# Editing a nanobody against a Pseudomonadota toxin

The target was a toxin from Pseudomonadota, possibly a single domain of it.

Target sequence: MKGYVLSKAAVADLDDIWDYTFDNWGQEQADRYVNDIRKACEALGLGQRSGRPIDDIWPGLFKLAINSHFLFYRALEDGRAGIVRILHKRMNVEARLGDTPLH

Starting nanobody, numbered sequentially along the chain: QVQLVESGGGLVQAGGSLRLSCAASGSISSIAFMGWYRQAPGKERELVAAIFIRRGTTYYADSVKGRFTISRDNAKNTVYLQMNSLKPEDTAVYYCAAFTYPSDLDYWGQGTQVTVSS

In silico complex, binder last:
């Protein structure tokens, strides 16, 4: 089984990223930045990329670097990648990542 | 360039409160988010709290959640950290920081000492 799903928090993270990049650098840059993130999510869902485990902080969670951000994700029981958060590399707020509901 | 100036640190007894301020100046329009970081002697610098400038969304380290509040005064370009119920383990140098992307410019203040006595 392949694919990915974004949590409600990850969707909000992506919206914030788009809005910020749009306001500061315009639509072409915003679309490119968000599309790169989507492609990374797709690659995780296809098993073409894999992140680094961060089990010492939160068991079962992984992170994958993409541009200035990390994708925080876990493997779901149905085989999909569950994207928990999309956070800038300087935002290391691990304690609450595992509590983020999907959808 | 962005300049960040922290203030409000000091010595306080456990259970007490302090309010840190970070005044931002210069080319501030491109800042994506600002945060407070802290570093105790012999430890790595860690995120305490962050605020996204556009939406005001806030994030907190688990160790400070419920005790610390980050906020922003847009008119003064100033970010605050209200620290309540302080513990000796909160003792550290506290740094204000501001970040942009994808340019990845990191701006840091010089830090302000917070010391919590038992």
């Amino acid at each position: 089984m392949k694919g990915y799903v974004l949590s409600k928090a990850a969707v909000a993270d992506l919206d914030d990223i788009w809005d910020y990049t749009f306001d500061n650098w315009g639509q072409e840059q915003a679309d490119r930045y968000v599309n790169d993130i989507r492609k990374a999510c797709e690659a995780l869902g296809l098993g073409q990329r894999s992140g680094r485990p961060i089990d010492d902080i939160w068991p079962g969670l992984f992170k994958l670097a993409i541009n200035s951000h990390f994708l925080f994700y876990r493997a779901l029981e149905d085989g999909r990648a569950g994207i928990v958060r999309i956070l800038h590399k300087r935002m290391n707020v691990e304690a609450r990542l595992g509590d983020t509901p999907l959808h | 360039q962005v300049q960040l100036v922290e203030s409000g640190g000091g010595l306080v007894q456990a259970g007490g409160s302090l309010r840190l301020s970070c005044a931002a100046s210069g080319s501030i329009s491109s800042i994506a988010f600002m945060g407070w970081y802290r570093q105790a002697p012999g430890k790595e610098r860690e995120l305490v709290a962050a605020i996204f400038i556009r939406r005001g969304t806030t994030y907190y380290a688990d160790s400070v959640k419920g005790r610390f509040t980050i906020s922003r005064d847009n008119a003064k370009n100033t970010v605050y950290l209200q620290m309540n119920s302080l513990k000796p383990e909160d003792t550290a140098v506290y740094y204000c920081a501001a970040f942009t992307y994808p340019s990845d410019l990191d701006y840091w203040g010089q830090g302000t000492q917070v010391t919590v006595s038992s």

All structures and binding changes described here were predicted by computation, not observed in experiments.

## Trial 1: Phe33Ser and Tyr101Gly

Phe33Ser removed a CDR1 ring that lay against the toxin's His88, Arg90 and Met91. Tyr101Gly removed a CDR3 ring nestled among toxin Ile17, Tyr20, Thr21, Tyr33, Ser68, His69 and His88. The modelled interaction got far weaker, and the starting nanobody remained the working design. No reliable pose emerged, probably because so much packing surface had gone, although the two losses could not be separated.

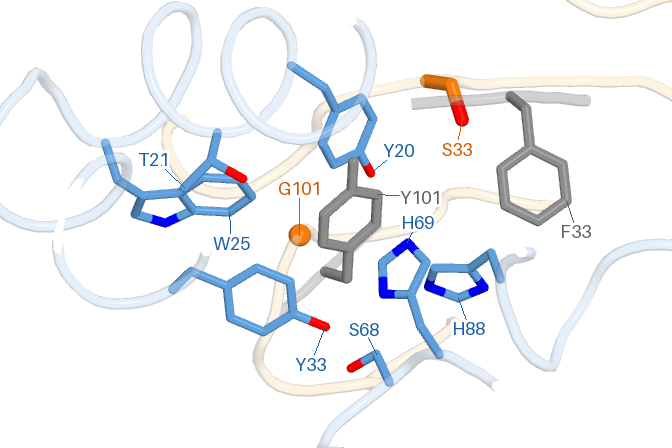
Tyr101Gly and Phe33Ser, with old side chains in gray, new ones in orange and toxin residues, including Tyr20, Tyr33 and His88, in blue. In every panel, a dashed line is a polar contact in that particular model; the text goes by what most predictions agree on, which may be fewer bonds.

## Trial 2: Ala32Gly and Phe33Met

In CDR1, Ala32Gly deleted the methyl group resting on toxin Tyr20, while Phe33Met put a flexible chain where the ring had met toxin His88, Arg90 and Met91. The pair came out far behind in the prediction and was dropped. The nanobody could not be placed with confidence; a looser loop or the missing flat ring may have been responsible.

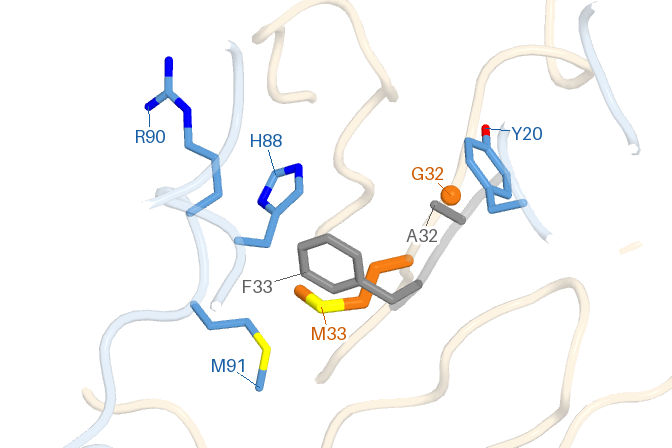
Phe33Met and Ala32Gly beside toxin Tyr20, His88, Arg90 and Met91.

## Trial 3: Phe99Leu and Tyr101Gly

Phe99Leu replaced the CDR3 ring lying against toxin Arg90, and Tyr101Gly again took away the side chain between toxin Tyr20 and His88. With a much weaker modelled interaction, the variant was set aside. Its binding mode was uncertain. The edit shared with trial 1 cast suspicion on Tyr101Gly without clearing Phe99Leu.

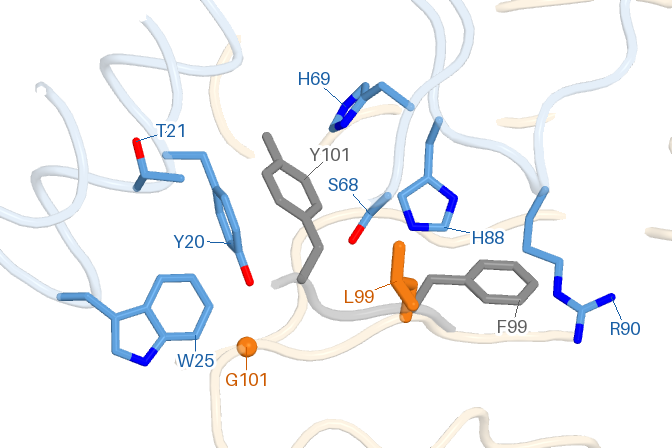
Tyr101Gly and Phe99Leu laid onto the working design's pose, near toxin Tyr20, His88 and Arg90.

## Trial 4: Ser30Asn and Phe99Pro

Ser30Asn changed a CDR1 residue whose backbone hydrogen-bonded to toxin Tyr20, and Phe99Pro changed the ring beside toxin Arg90. This variant came out behind in the prediction, so neither edit was kept. Asn30 made its backbone bond to toxin Asn24 instead, Pro99 still touched Arg90, and nanobody Tyr101 lost contact with toxin Thr21. The loops may have settled less favorably, despite new contacts such as nanobody Ala50 against toxin Met91.

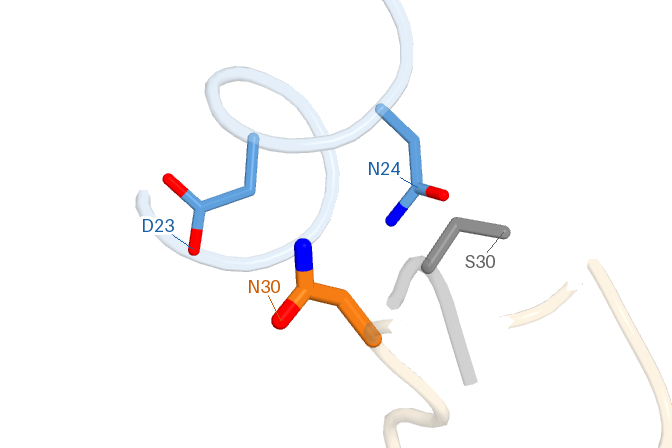
Ser30Asn near toxin Asp23 and Asn24, with the earlier nanobody laid onto the new pose.

## Trial 5: Phe52Ser and Thr57Ser

In CDR2, Phe52Ser removed a ring from toxin Met91, and Thr57Ser trimmed a residue that only grazed toxin Asp16. The prediction was about level, and the working design stayed as it was. Ser52 hydrogen-bonded to Asp16, while Ser57 had no lasting contact. Nanobody Arg54 gained packing against toxin Tyr20 but lost its salt bridge to toxin Asp19, and nanobody Arg55 lost its bridge to Asp16. Gains and losses plausibly cancelled.

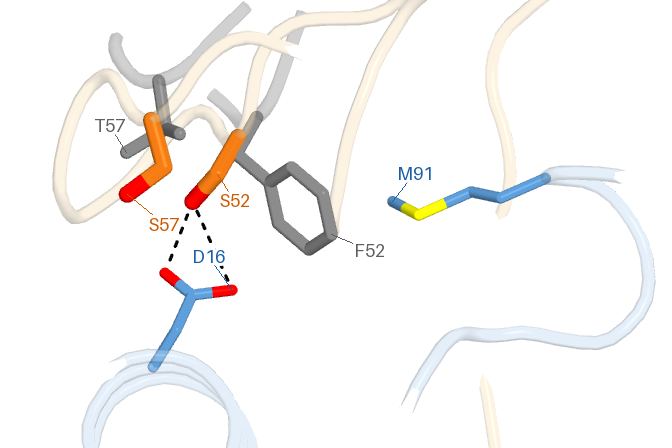
Phe52Ser and Thr57Ser with toxin Asp16 and Met91.

## Trial 6: Thr57Ser and Asp104Ser

Thr57Ser, near toxin Asp16, returned with Asp104Ser, which removed a CDR3 carboxylate that hydrogen-bonded to toxin Ser68 and paired with toxin Lys89. The modelled interaction got weaker, and both edits were discarded. Ser104 merely brushed Ser68, and nanobody Tyr101 lost its packing against toxin Thr21 and Ser68. Since Thr57Ser had been tolerated in trial 5, losing the aspartate seemed the likelier cause.

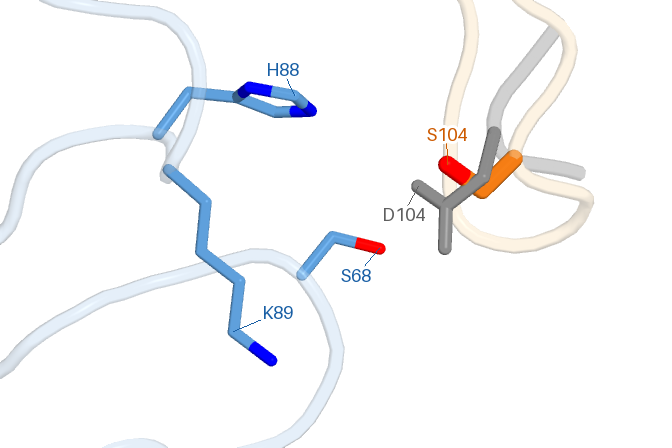
Asp104Ser beside toxin Ser68, His88 and Lys89.

## Trial 7: Phe33Trp and Thr100Pro

Phe33Trp enlarged the ring facing toxin His88, Arg90 and Met91, and Thr100Pro altered a CDR3 residue in glancing contact with toxin Tyr20 and His88. In the prediction the variant fell far behind the working design. It had no dependable pose. The indole may have been too bulky, or proline may have distorted the backbone leading into nanobody Tyr101.

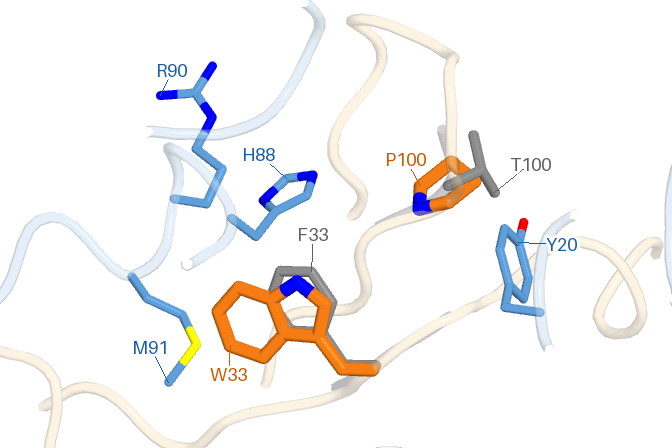
Phe33Trp and Thr100Pro with toxin Tyr20, His88, Arg90 and Met91.

## Trial 8: Ser30Tyr and Ala32Phe

Ser30Tyr and Ala32Phe put rings on small CDR1 residues that met toxin Tyr20, through a backbone hydrogen bond and through packing, respectively. The modelled interaction became far weaker, and the edits went no further. No trustworthy contacts could be read. Crowding was a reasonable guess, since alanine already reached Tyr20 and probably left little room for a phenyl ring.

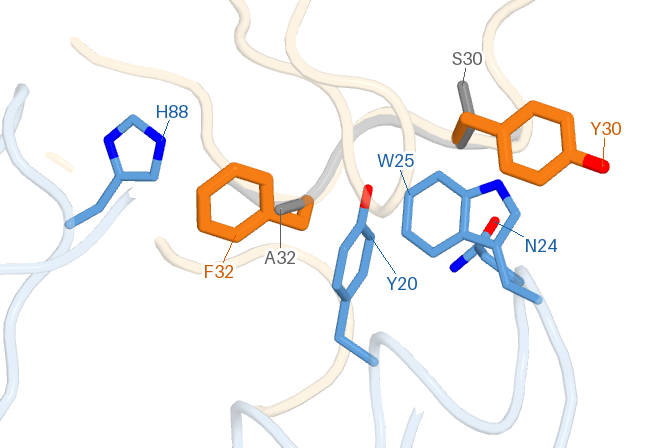
Ala32Phe and Ser30Tyr laid onto the working design's pose, near toxin Tyr20, Asn24, Trp25 and His88.

## Trial 9: Phe33Trp and Pro102Arg

Phe33Trp, at the toxin's His88, Arg90 and Met91 patch, was paired with Pro102Arg, which replaced a CDR3 proline seated against toxin Trp25 and Tyr33. Together they came out far behind in the prediction and were dropped. The complex had no well-defined arrangement. Tryptophan was again suspect, but so was exchanging a compact, rigid ring for a long charged chain.

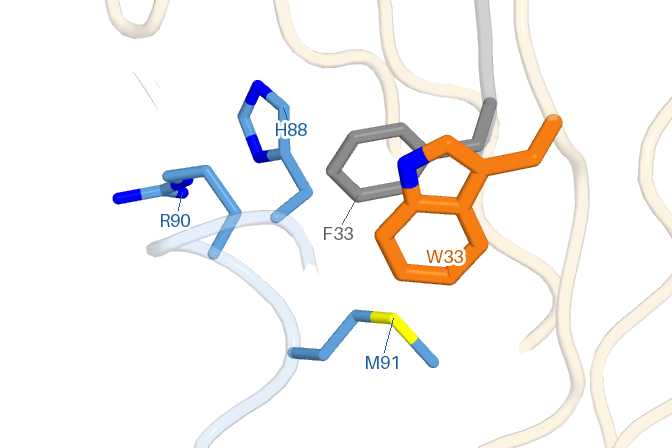
Phe33Trp beside toxin His88, Arg90 and Met91.

## Trial 10: Phe33Arg and Tyr101Arg

Phe33Arg and Tyr101Arg put positive charges in place of rings that both touched toxin His88, the first also meeting Arg90 and Met91 and the second reaching the toxin's Tyr20 helix. A far weaker modelled interaction left the working design unchanged. No convincing pose was found. Aromatic packing was presumably lost, and repulsion from toxin Arg90 may have added to the cost.

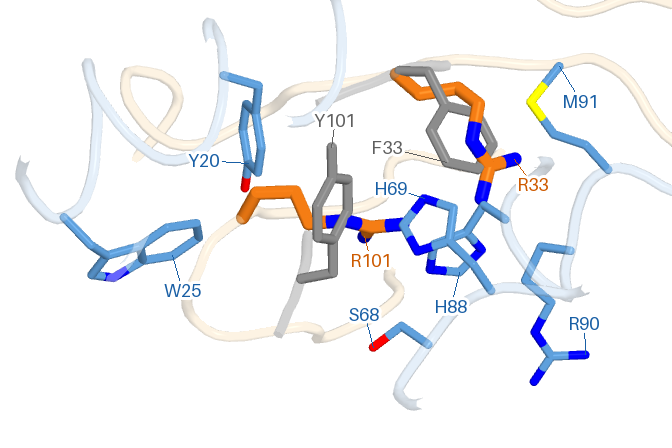
Tyr101Arg and Phe33Arg laid onto the working design's pose, near toxin Tyr20, His88, Arg90 and Met91.

## Trial 11: Phe99Leu and Pro102Arg

Phe99Leu altered the contact with toxin Arg90, and Pro102Arg the contact with toxin Trp25 and Tyr33. The prediction put this pair far behind, and it was not retained. The pose was unreliable even with nanobody Phe33 and Tyr101 intact, suggesting that the surrounding CDR3 residues also mattered, through either packing or loop shape.

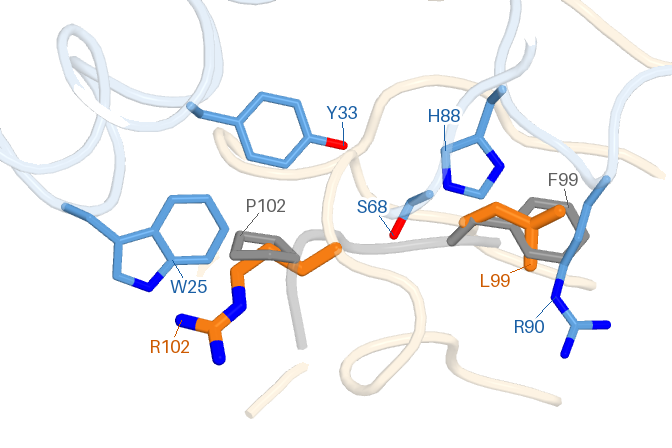
Pro102Arg and Phe99Leu near toxin Trp25, Tyr33 and Arg90.

## Trial 12: Ser30Arg and Asp106Glu

Ser30Arg lengthened the residue whose backbone bonded to toxin Tyr20, and Asp106Glu extended the CDR3 acid paired with toxin Arg90. The modelled interaction got stronger, and this variant became the working design.

Arg30 kept the backbone bond, hydrogen-bonded to the backbone of toxin Asn24, and lay against Asn24 and its neighbor Trp25. Glu106 preserved the salt bridge. Nanobody Ala50 and Ser103 picked up toxin Met91 and Trp25, respectively, while nanobody Tyr101 lost toxin Thr21. Arginine's reach offered a plausible explanation, though neither edit was tested alone.

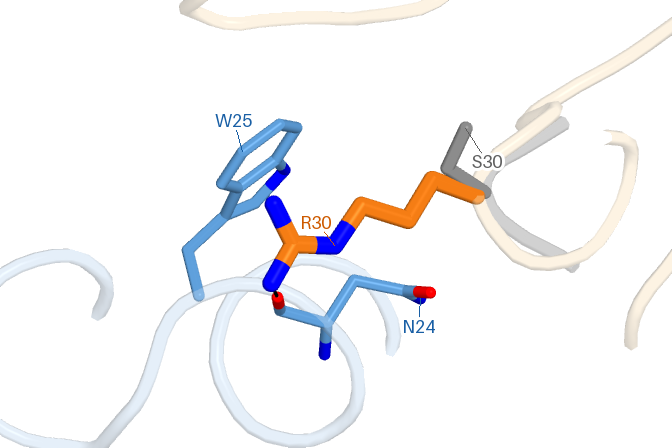
Ser30Arg with toxin Asn24 and Trp25.

## Trial 13: Phe99Glu and Tyr101Ser

Phe99Glu put an acid where the ring had met toxin Arg90, and Tyr101Ser shortened the residue lodged between toxin Tyr20, Tyr33 and His88. Against the new working design, the variant came out far behind in the prediction. Its placement was unresolved. Any attraction between glutamate and Arg90 apparently could not make up for the missing rings.

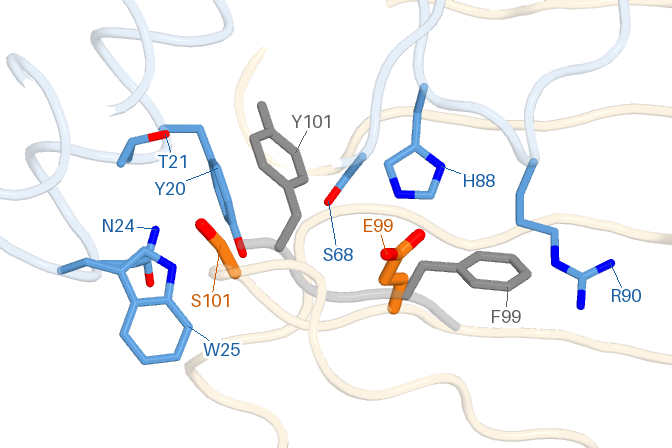
Tyr101Ser and Phe99Glu laid onto the working design's pose, near toxin Tyr20, His88 and Arg90.

## Trial 14: Tyr101Ser and Asp104Trp

Tyr101Ser again removed the ring between toxin Tyr20 and His88, while Asp104Trp replaced the hydrogen-bond partner of toxin Ser68. The modelled interaction weakened sharply, and neither edit was carried forward. There was no credible pose to inspect, but a ring added farther along CDR3 seemed no substitute for the tyrosine.

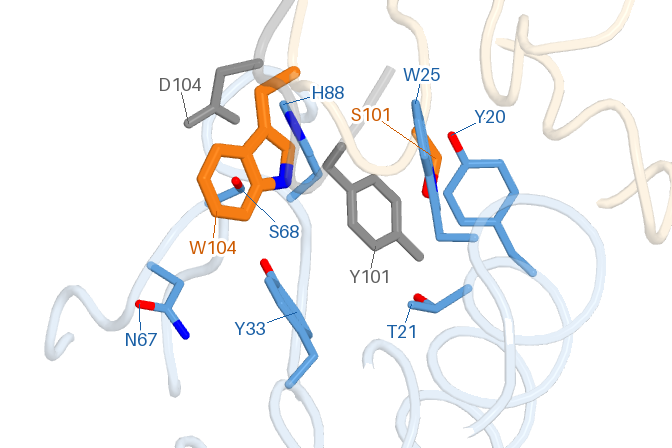
Tyr101Ser and Asp104Trp laid onto the working design's pose, near toxin Tyr20, Asn67, Ser68 and His88.

## Trial 15: Tyr101Asn and Pro102Lys

Tyr101Asn and Pro102Lys placed polar side chains at adjacent positions that together had covered toxin Tyr20, Trp25 and Tyr33. This variant finished far behind in the prediction and was set aside. Its orientation on the toxin remained doubtful. Asparagine and lysine probably matched that aromatic surface less well than the original rings.

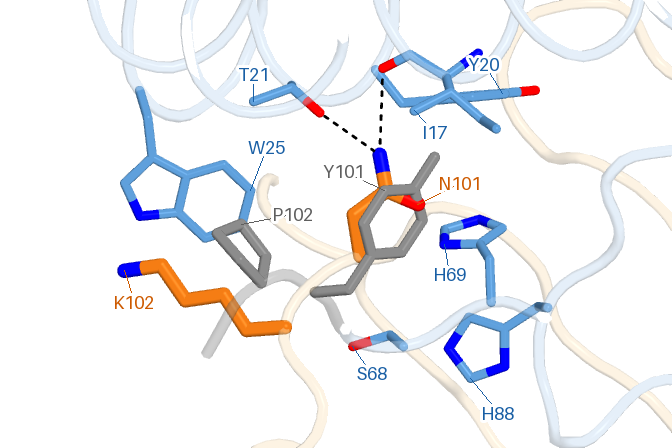
Tyr101Asn and Pro102Lys near toxin Ile17, Tyr20, Trp25 and His88.

## Trial 16: Phe52Val and Ser103Asp

Phe52Val shrank the CDR2 side chain against toxin Met91, and Ser103Asp added a charge to the CDR3 residue touching toxin Trp25. The pair came out ahead in the prediction, and both edits joined the working design.

Val52 and Asp103 kept those same partners. Nanobody Leu47 regained toxin Val93 and nanobody Tyr101 regained toxin Thr21, while nanobody Ala50 left Met91. A subtle reseating was possible, but the contacts did not clearly explain the gain or assign it to either edit.

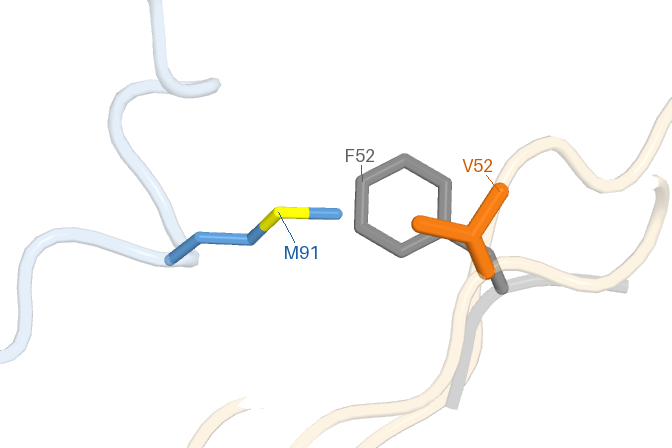
Phe52Val beside toxin Met91.

## Trial 17: Arg54Ser and Tyr101Ser

Arg54Ser removed the CDR2 charge paired with toxin Asp19 and Asp23, and Tyr101Ser removed the ring spanning the toxin's Tyr20 helix and His88. The modelled interaction got much weaker, so the working design stood. Ser54 only skimmed the helix, and Ser101 retained packing against Tyr20 alone. Other CDR2 residues gained contacts with toxin Asp15 and Asp16, apparently too little to offset the lost salt bridges and aromatic packing.

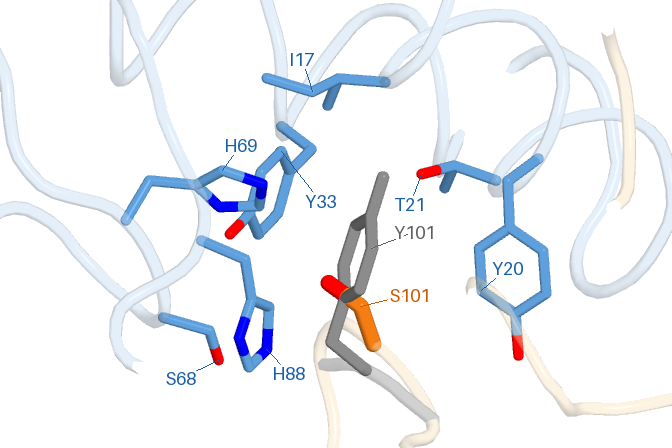
Tyr101Ser among toxin Ile17, Tyr20, Thr21, Tyr33, Ser68, His69 and His88.

## The resulting design and what the predictions favored

The best design came from trial 16 and carried Ser30Arg, Phe52Val, Ser103Asp and Asp106Glu. It came out far ahead of the starting nanobody in the prediction, with a confidently modelled interface.

Final sequence: QVQLVESGGGLVQAGGSLRLSCAASGSISRIAFMGWYRQAPGKERELVAAIVIRRGTTYYADSVKGRFTISRDNAKNTVYLQMNSLKPEDTAVYYCAAFTYPDDLEYWGQGTQVTVSS

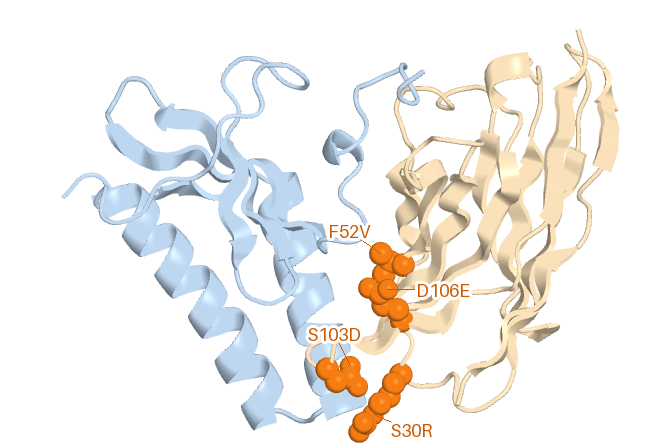
The whole final complex, with the toxin in pale blue, the nanobody in pale orange and side chains that differ from the start as orange spheres.

The predictions favored an aromatic core on the nanobody: Tyr101 between the toxin's Tyr20 helix and His88, and Phe33 against toxin His88, Arg90 and Met91. Every variant that changed either fell far behind, although each also carried a second edit. Around that core, the favored designs kept a small Ala32 against toxin Tyr20, Phe99 against toxin Arg90, and a compact Pro102 against toxin Trp25 and Tyr33.

At the rim, the predictions favored complementary polar groups. Nanobody Arg54 and Arg55 faced the toxin's acidic Asp16, Asp19 and Asp23, nanobody Asp104 bonded to toxin Ser68, and an acid at nanobody position 106 paired with toxin Arg90. The predicted gains came from edits that preserved existing contacts, with a long arginine at position 30 accompanying glutamate at 106, and a smaller hydrophobic residue at 52 accompanying aspartate at 103. The combinations to avoid were those that shrank, enlarged or charged the core rings, put rings at both 30 and 32, or placed a long basic chain at 102.